# Shaping a minibinder against the RCK N-terminal domain of Mfer_0534

Target sequence: KNHFILCGFGRVGSTAFKELKKRKQKVVIIEKNKDLVETELWSDPNIIAIPGDATKENVLRYAGIERAKCIIIATGSDVDNLFITIEAKELNPKIWIVARASERENISRLKKAGANRIIS

Starting binder sequence: QEDLKARLVIKIAIIAVAGEGKFTSEESQEVLDLIILVLKDMIKNGESKEDIAAMGRQYEFYYAGYKEAVKEDALQ

Backbone model:
Amino acid sequence: KNHFILCGFGRVGSTAFKELKKRKQKVVIIEKNKDLVETELWSDPNIIAIPGDATKENVLRYAGIERAKCIIIATGSDVDNLFITIEAKELNPKIWIVARASERENISRLKKAGANRIIS
Amino acid sequence: QEDLKARLVIKIAIIAVAGEGKFTSEESQEVLDLIILVLKDMIKNGESKEDIAAMGRQYEFYYAGYKEAVKEDALQ
């Protein structure tokens, strides 16, 4: 599908989504908080949003990770973001990875796991 | 209130991926404008001279890219 996957729709994720929309990019959003998905994302029929846990392989596959060009990993959990980075690289070795690090010490860990850019 | 540095990283990353590494002159200008805001905020918050200089070097890098994009536009 040559699309973006966006994990997490908090402050960082919504900022990323606004830029993706401005650039007219196709995006699939994965957000764990079902209420947020139902109230803020599904209300717009042009938004593709999956309520789910992006650390789960089946959720990433459902979002089309094997055919995606980039994944933006912007959950509030550095541990989850690291795990998602590792899983994404295993499922699609060519995928471009942008990952959030809330703690400075996790920047090098995310880079070693395959992240191409870090949001800190 | 707004994290300008995060916004900058996000914008650069999305533009780079969407354009396969090529920035239009307009995109480069957007990045340069945001770097100026980041610099103003860093100065206001009293960030170190070394950190401010590093951001200035990012400005120089993207300004060079802007000039190349303008030259490429002129060849059309």

The target is the RCK N-terminal domain of Mfer_0534, an uncharacterized protein from Methanothermus fervidus. Its site has a helical side, including R11, T15, A16, E19, K22 and R23, and a strand side, including F4, C70, I72, W96, V98, R117 and I119. The 76-residue binder lays helix 1 across this surface, with helix 2 reaching the charged edge.

All structures and outcomes here come from computation, and none has been checked by experiment. Each variant mutates the template, meaning the best binder so far, and is compared with it.

## Helix 1 and its flanks

What happens to binding if we go with A13N, E20D and S28Y? Very little is predicted to change, so the template stays. Binder A13 only grazes target V98 and R117, whereas asparagine rests against both and hydrogen-bonds to target W96. However, binder V9 loses its contact with target I119, which may offset the gain. Binder positions 20 and 28 make no lasting contact before or after.

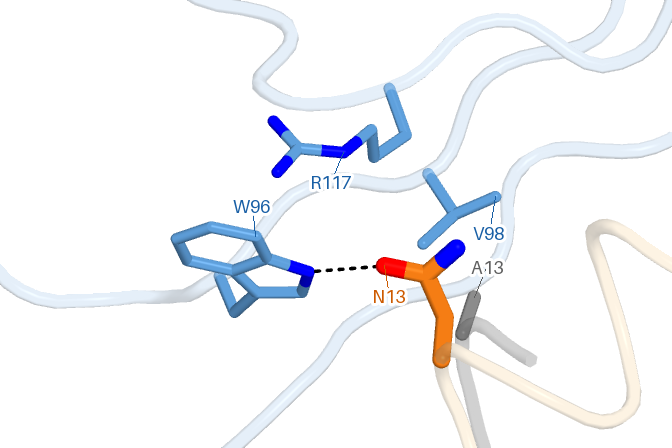
A13N beside target W96, V98 and R117, with the old side chain gray, the new one orange and target residues blue. Throughout, dashed lines are the polar contacts of just the one model drawn; the text goes by what most predictions agree on, which may be fewer bonds.

Is the interaction likely to be reinforced by Q1M, R7H and Q58E? No, it is predicted to stay much as it is, and none is kept. Binder R7 only brushes target T15, while histidine packs against T15 and E19 and hydrogen-bonds to the latter. The backbone of binder M1 adds a hydrogen bond to target R11, and position 58 stays out of contact. New contacts alone evidently do not guarantee a better design.

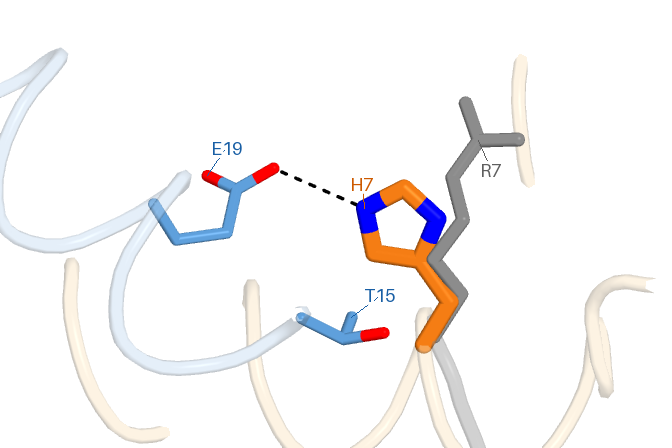
R7H with target T15 and E19.

Any binding penalty from I10L, E27D and E30M? Yes, a penalty is predicted. Binder L10 keeps the isoleucine's contacts with target T15, A16 and I119 and adds I72, while D27 preserves the binder's salt bridge to target R23. Methionine, however, gives up the salt bridges from binder E30 to target K22 and R23. That loss is a plausible cause, although the mutations are not separated here.

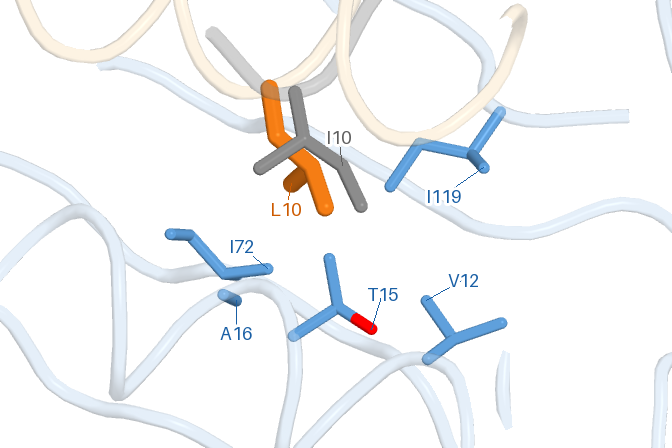
I10L among target V12, T15, A16, I72 and I119.

Does the combination of A6T, V17W and E30W help, hurt or make no difference? It hurts predicted binding badly, and the binder can no longer be placed reliably. In the template, A6 skims target I119, E30 pairs with target K22 and R23, and V17 nestles among target F4, K69, C70 and W96. Tryptophan may be too large for the valine's niche, and it cannot replace the glutamate's charge.

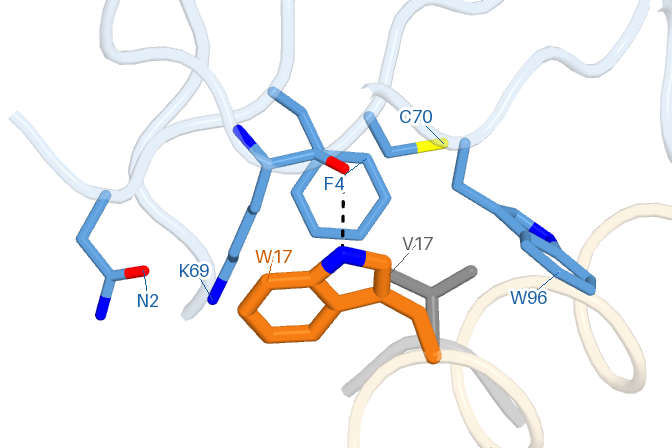
V17W with target N2, F4, K69, C70 and W96.

How is the binding outcome of I15T best characterised? As impaired, according to the prediction. Binder I15 lies against target R23. Threonine keeps that contact and adds a hydrogen bond, and binder E27 now packs against the same arginine. These gains do not explain the decline, though the larger nonpolar isoleucine may cover the arginine's hydrocarbon stem better.

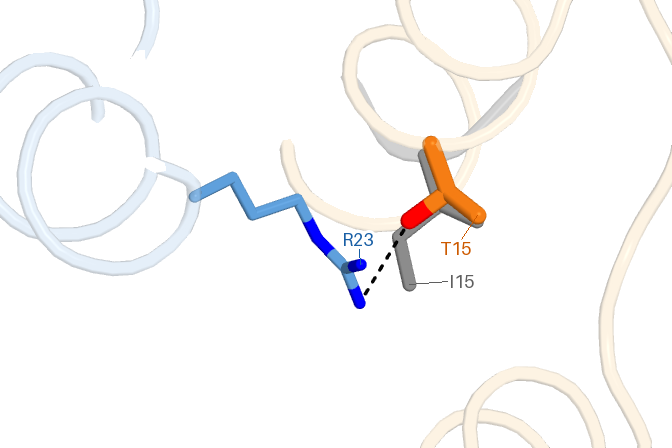
I15T next to target R23.

## The binder's N-terminus and the middle of the site

What happens to binding with E2V? It is predicted to improve, and this variant becomes the template. Binder E2, in the N-terminal loop, has no stable partner, whereas valine packs against target R11. Glutamate might seem the natural match for arginine, but nonpolar contact with that long side chain appears more useful here.

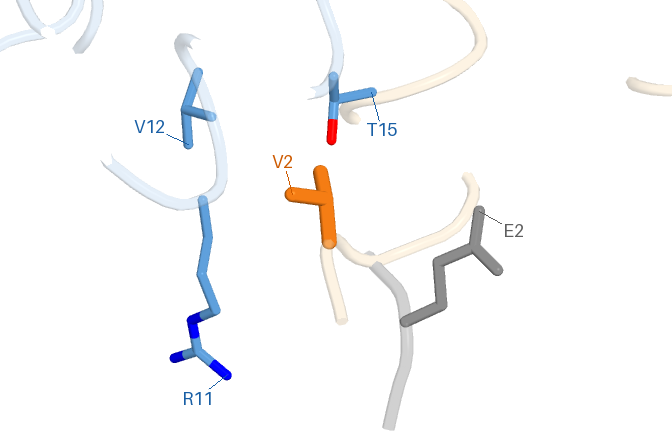
E2V near target R11, V12 and T15, with the old binder laid onto the new pose.

Are V2H, R7H and V17Y likely to reinforce the interaction? No, they are predicted to undermine it severely, leaving no trustworthy bound arrangement. The variant replaces both the valine touching target R11 and the valine enclosed by target F4, K69, C70 and W96. R7H appears earlier without evident harm, so suspicion falls on the other two mutations, especially another bulky ring at binder position 17.

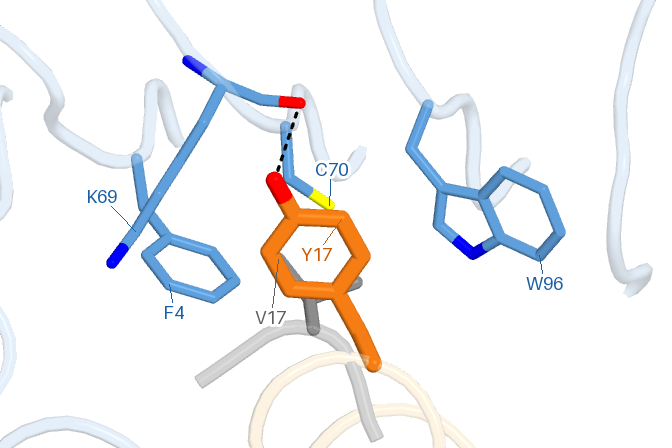
V17Y with target F4, K69, C70 and W96.

Is there a binding penalty from K11R, V17E and A18R? Yes, a large predicted one, with no dependable pose to inspect. In the template, K11 forms a salt bridge with target E19, A18 touches target Q25, and V17 occupies a largely nonpolar niche. Burying glutamate there could be costly, as could bringing an arginine toward target K22 and R23.

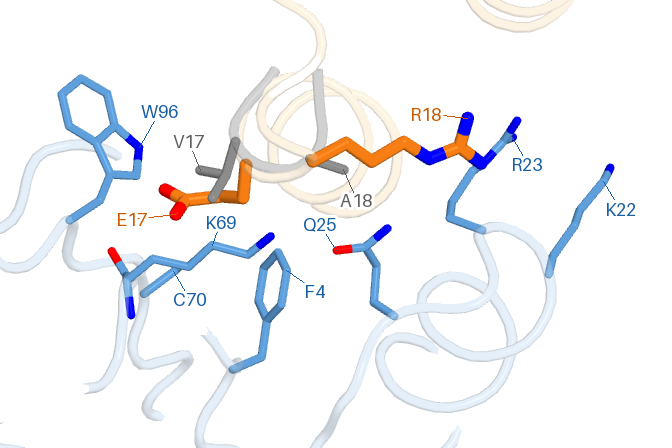
V17E and A18R laid onto the earlier design's pose, with target F4, K22, R23, Q25, K69, C70 and W96.

How does I10V rate: helpful, harmful or neutral? Harmful, by the prediction. Both side chains touch target A16 and I119, so a change of partners cannot account for it. Valine is one carbon smaller and probably fills the space between the target's helix and strand less completely.

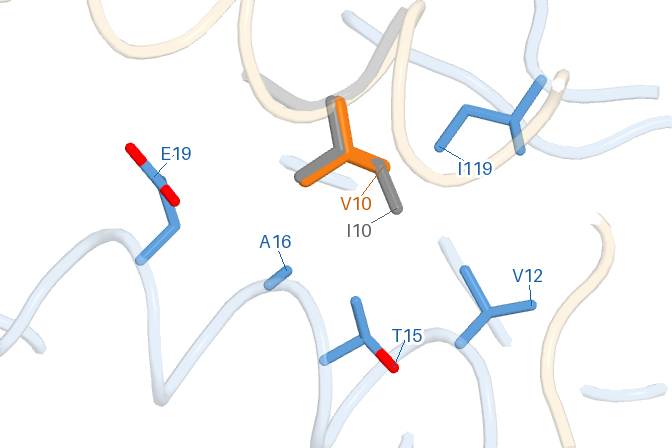
I10V amid target V12, T15, A16, E19 and I119.

## Helix 1 between the target's strands and helix

What is the binding outcome of A16K? Predicted binding is impaired. Binder A16 makes no persistent contact. Lysine reaches target W96, but it also brings its positive charge near target R117, and that repulsion may outweigh the added packing.

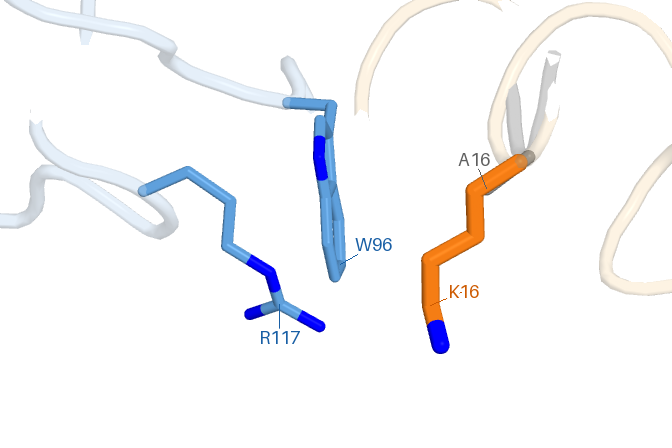
A16K beside target W96 and R117.

What happens if we go with V9F, K11E and V17Y? Modelled binding gets far weaker, and no reliable complex emerges. The variant enlarges the valine touching target I119, turns the lysine paired with target E19 into a like charge, and again puts tyrosine in the niche by target F4. Any of these could contribute, though every variant so far that replaces binder V17 loses its defined pose.

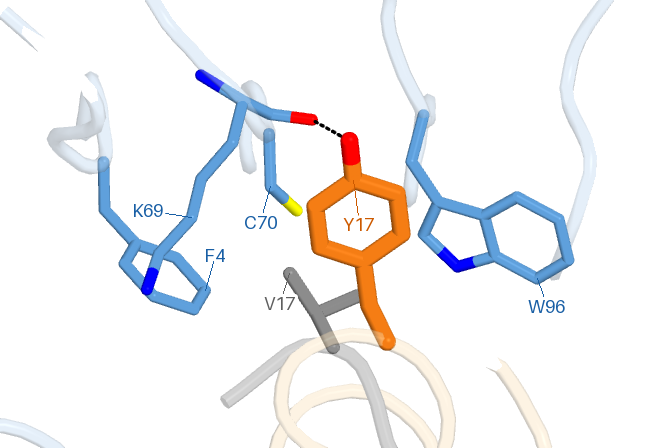
V17Y shown against target F4, K69, C70 and W96.

Is the interaction likely to be strengthened by R7H, A13Q and A16K? No, it is predicted to remain about level, and the template is unchanged. Glancing contacts become fuller ones: binder H7 packs against target T15 and hydrogen-bonds to E19, while binder Q13 hydrogen-bonds to target W96 and lies against V98 and R117. Binder K16 again reaches target W96, now without the close approach to R117. Its companions seem to offset the cost that lysine carries alone.

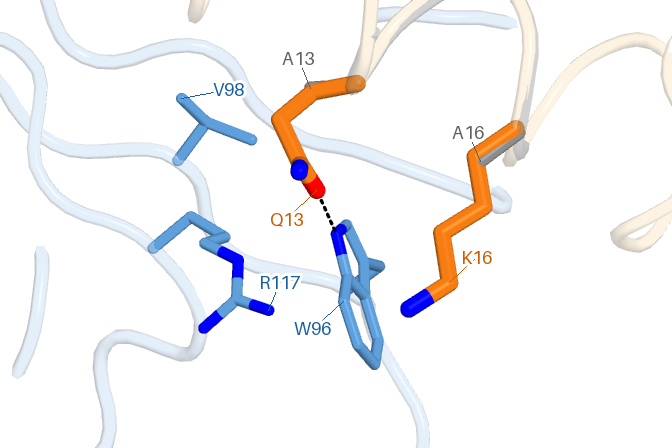
A13Q and A16K with target W96, V98 and R117.

Any binding penalty from A13Q, Q58E and Y63K? None; the prediction is a gain, and all three enter the template. Where alanine hardly reaches, binder Q13 offers its amide for a hydrogen bond to target W96 and packs against V98 and R117. Binder positions 58 and 63, on helix 3, make no sustained target contact. Glutamine is the visible interface change, but indirect effects from the other two cannot be excluded.

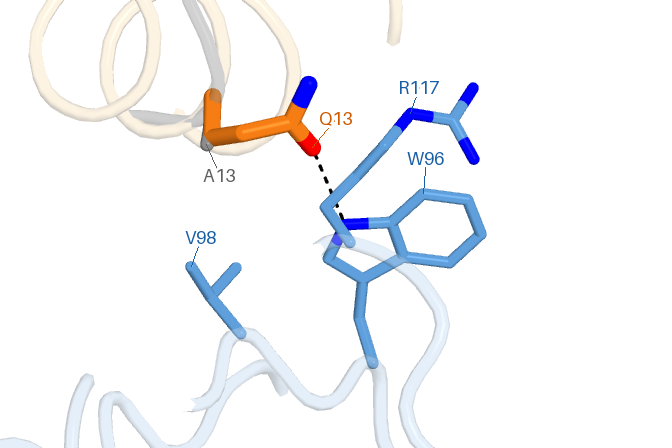
A13Q alongside target W96, V98 and R117.

Do R7H, A16K and S28Y help, hurt or leave things neutral? They help predicted binding, and all three are carried forward. Binder H7 replaces a faint contact with packing against target T15 and E19 and a hydrogen bond to E19. Binder K16 gains target W96 with no close charge conflict, again with Q13 present. Binder Y28 stays off the target, and V2 loses its contact with target R11. Each mutation has appeared in a variant that brings no gain, so the benefit seems to depend on context.

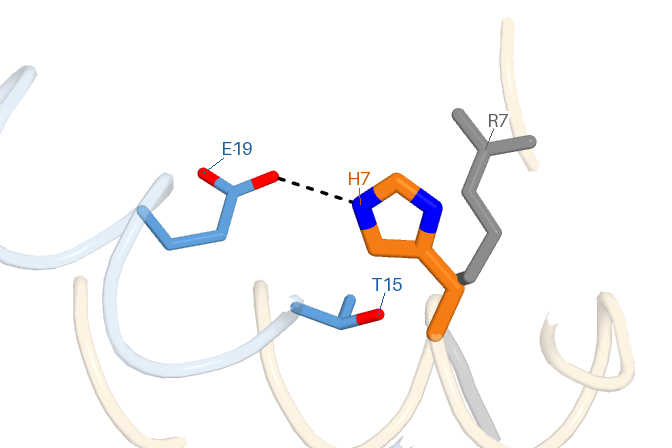
R7H beside target T15 and E19.

How is binding best described after A6D, I10L and Q13Y? It is predicted to be impaired. Binder D6 meets target I119 more fully than alanine does, and L10 keeps the isoleucine's partners. Binder Y13 packs against and hydrogen-bonds to target R117, but gives up the glutamine's contacts with target W96 and V98. That trade may be unfavorable, although I10L, also part of an earlier setback, could share the blame.

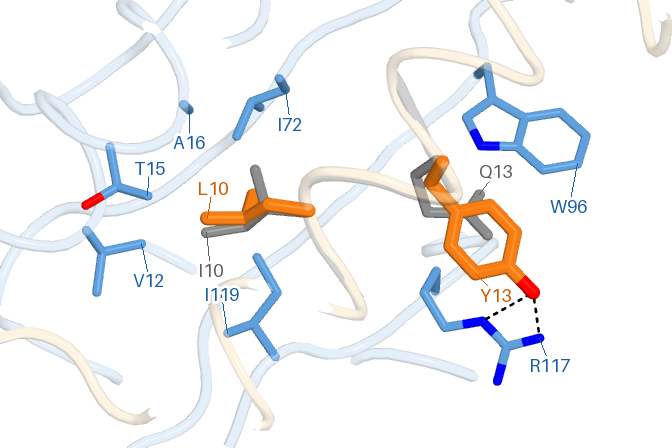
I10L and Q13Y with target V12, T15, A16, I72, W96, R117 and I119.

## Helix 2 and the charged edge

What happens to binding if we choose E30Y? It is predicted to become much weaker. Binder E30 forms salt bridges with target K22 and R23, despite lying near the like-charged target E19. Tyrosine holds no stable contact, and binder H7 also loses its hydrogen bond to target E19. This single mutation suggests that the acidic side chain anchors this edge.

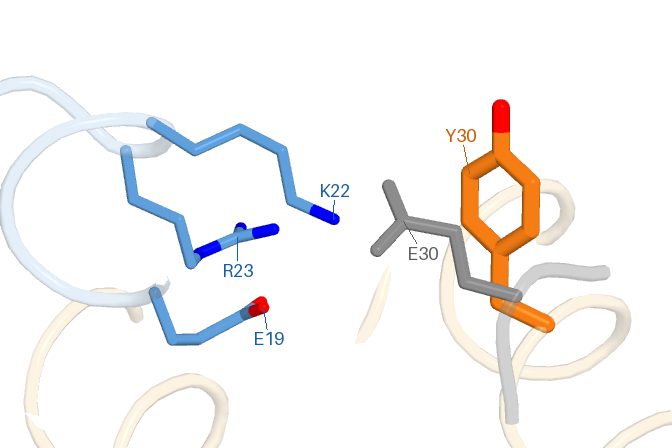
E30Y near target E19, K22 and R23.

Are Q1Y, K11S and E30Y likely to reinforce the interaction? No, they are expected to undermine it greatly. Binder S11 and Y30 both touch and hydrogen-bond to target E19, and Y30 also bonds to target K22, but the salt bridges from both positions are gone. Binder H7 loses its hydrogen bond, and Y1 lacks the glutamine's light touch on target R11. Neutral hydrogen bonds appear to be poor substitutes for charge pairs here.

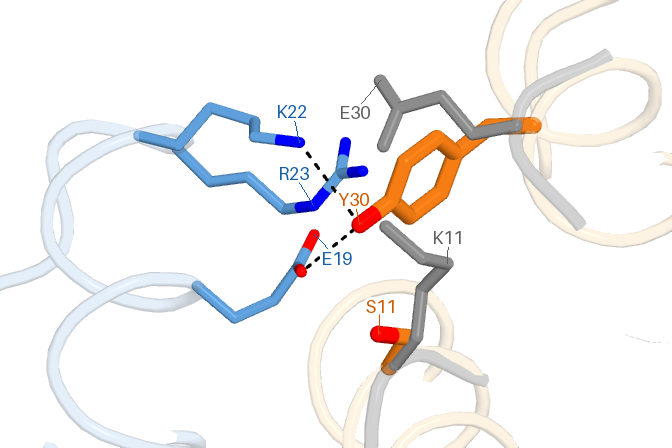
E30Y and K11S with target E19, K22 and R23.

## The interface as a whole

The best design carries E2V, R7H, A13Q, A16K, S28Y, Q58E and Y63K. It is predicted to bind far better than the starting binder, and its interface is modelled with confidence.

Final binder sequence: QVDLKAHLVIKIQIIKVAGEGKFTSEEYQEVLDLIILVLKDMIKNGESKEDIAAMGREYEFYKAGYKEAVKEDALQ

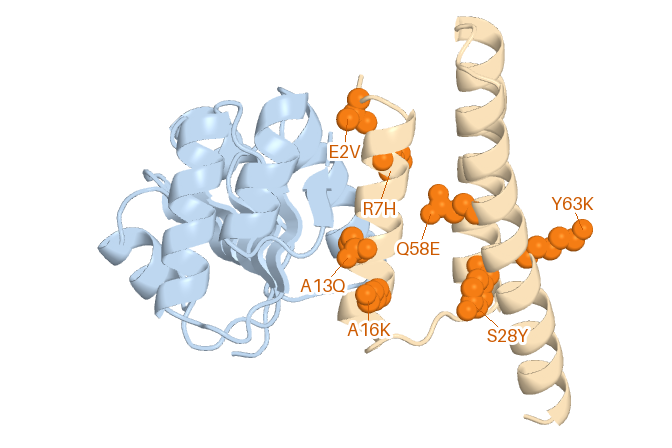
The final complex, with the target pale blue, the binder pale orange and side chains that differ from the start as orange spheres.

What does this target want from a binder? The predictions favor a closely fitted nonpolar face on helix 1. Binder I10 sits against target T15, A16 and I119, and binder I15 against target R23; valine at the former or threonine at the latter does worse. Binder I14, never varied, meets target F4, A16, L20 and I72. Compact V17 looks best left alone, since aromatic and acidic replacements fare very badly, though always alongside other mutations.

Around that face, the predictions favor complementary charges, with binder E30 facing target K22 and R23 and, on less direct evidence, binder K11 facing target E19. Trading these for neutral side chains is best avoided. They also favor valine at binder position 2, which ends up against target V12 and T15. In combination, they favor polar side chains that both pack and hydrogen-bond: binder H7 at target E19 and binder Q13 at target W96. Lysine at binder position 16 appears acceptable only where it can rest on target W96 without crowding the positive charge of target R117.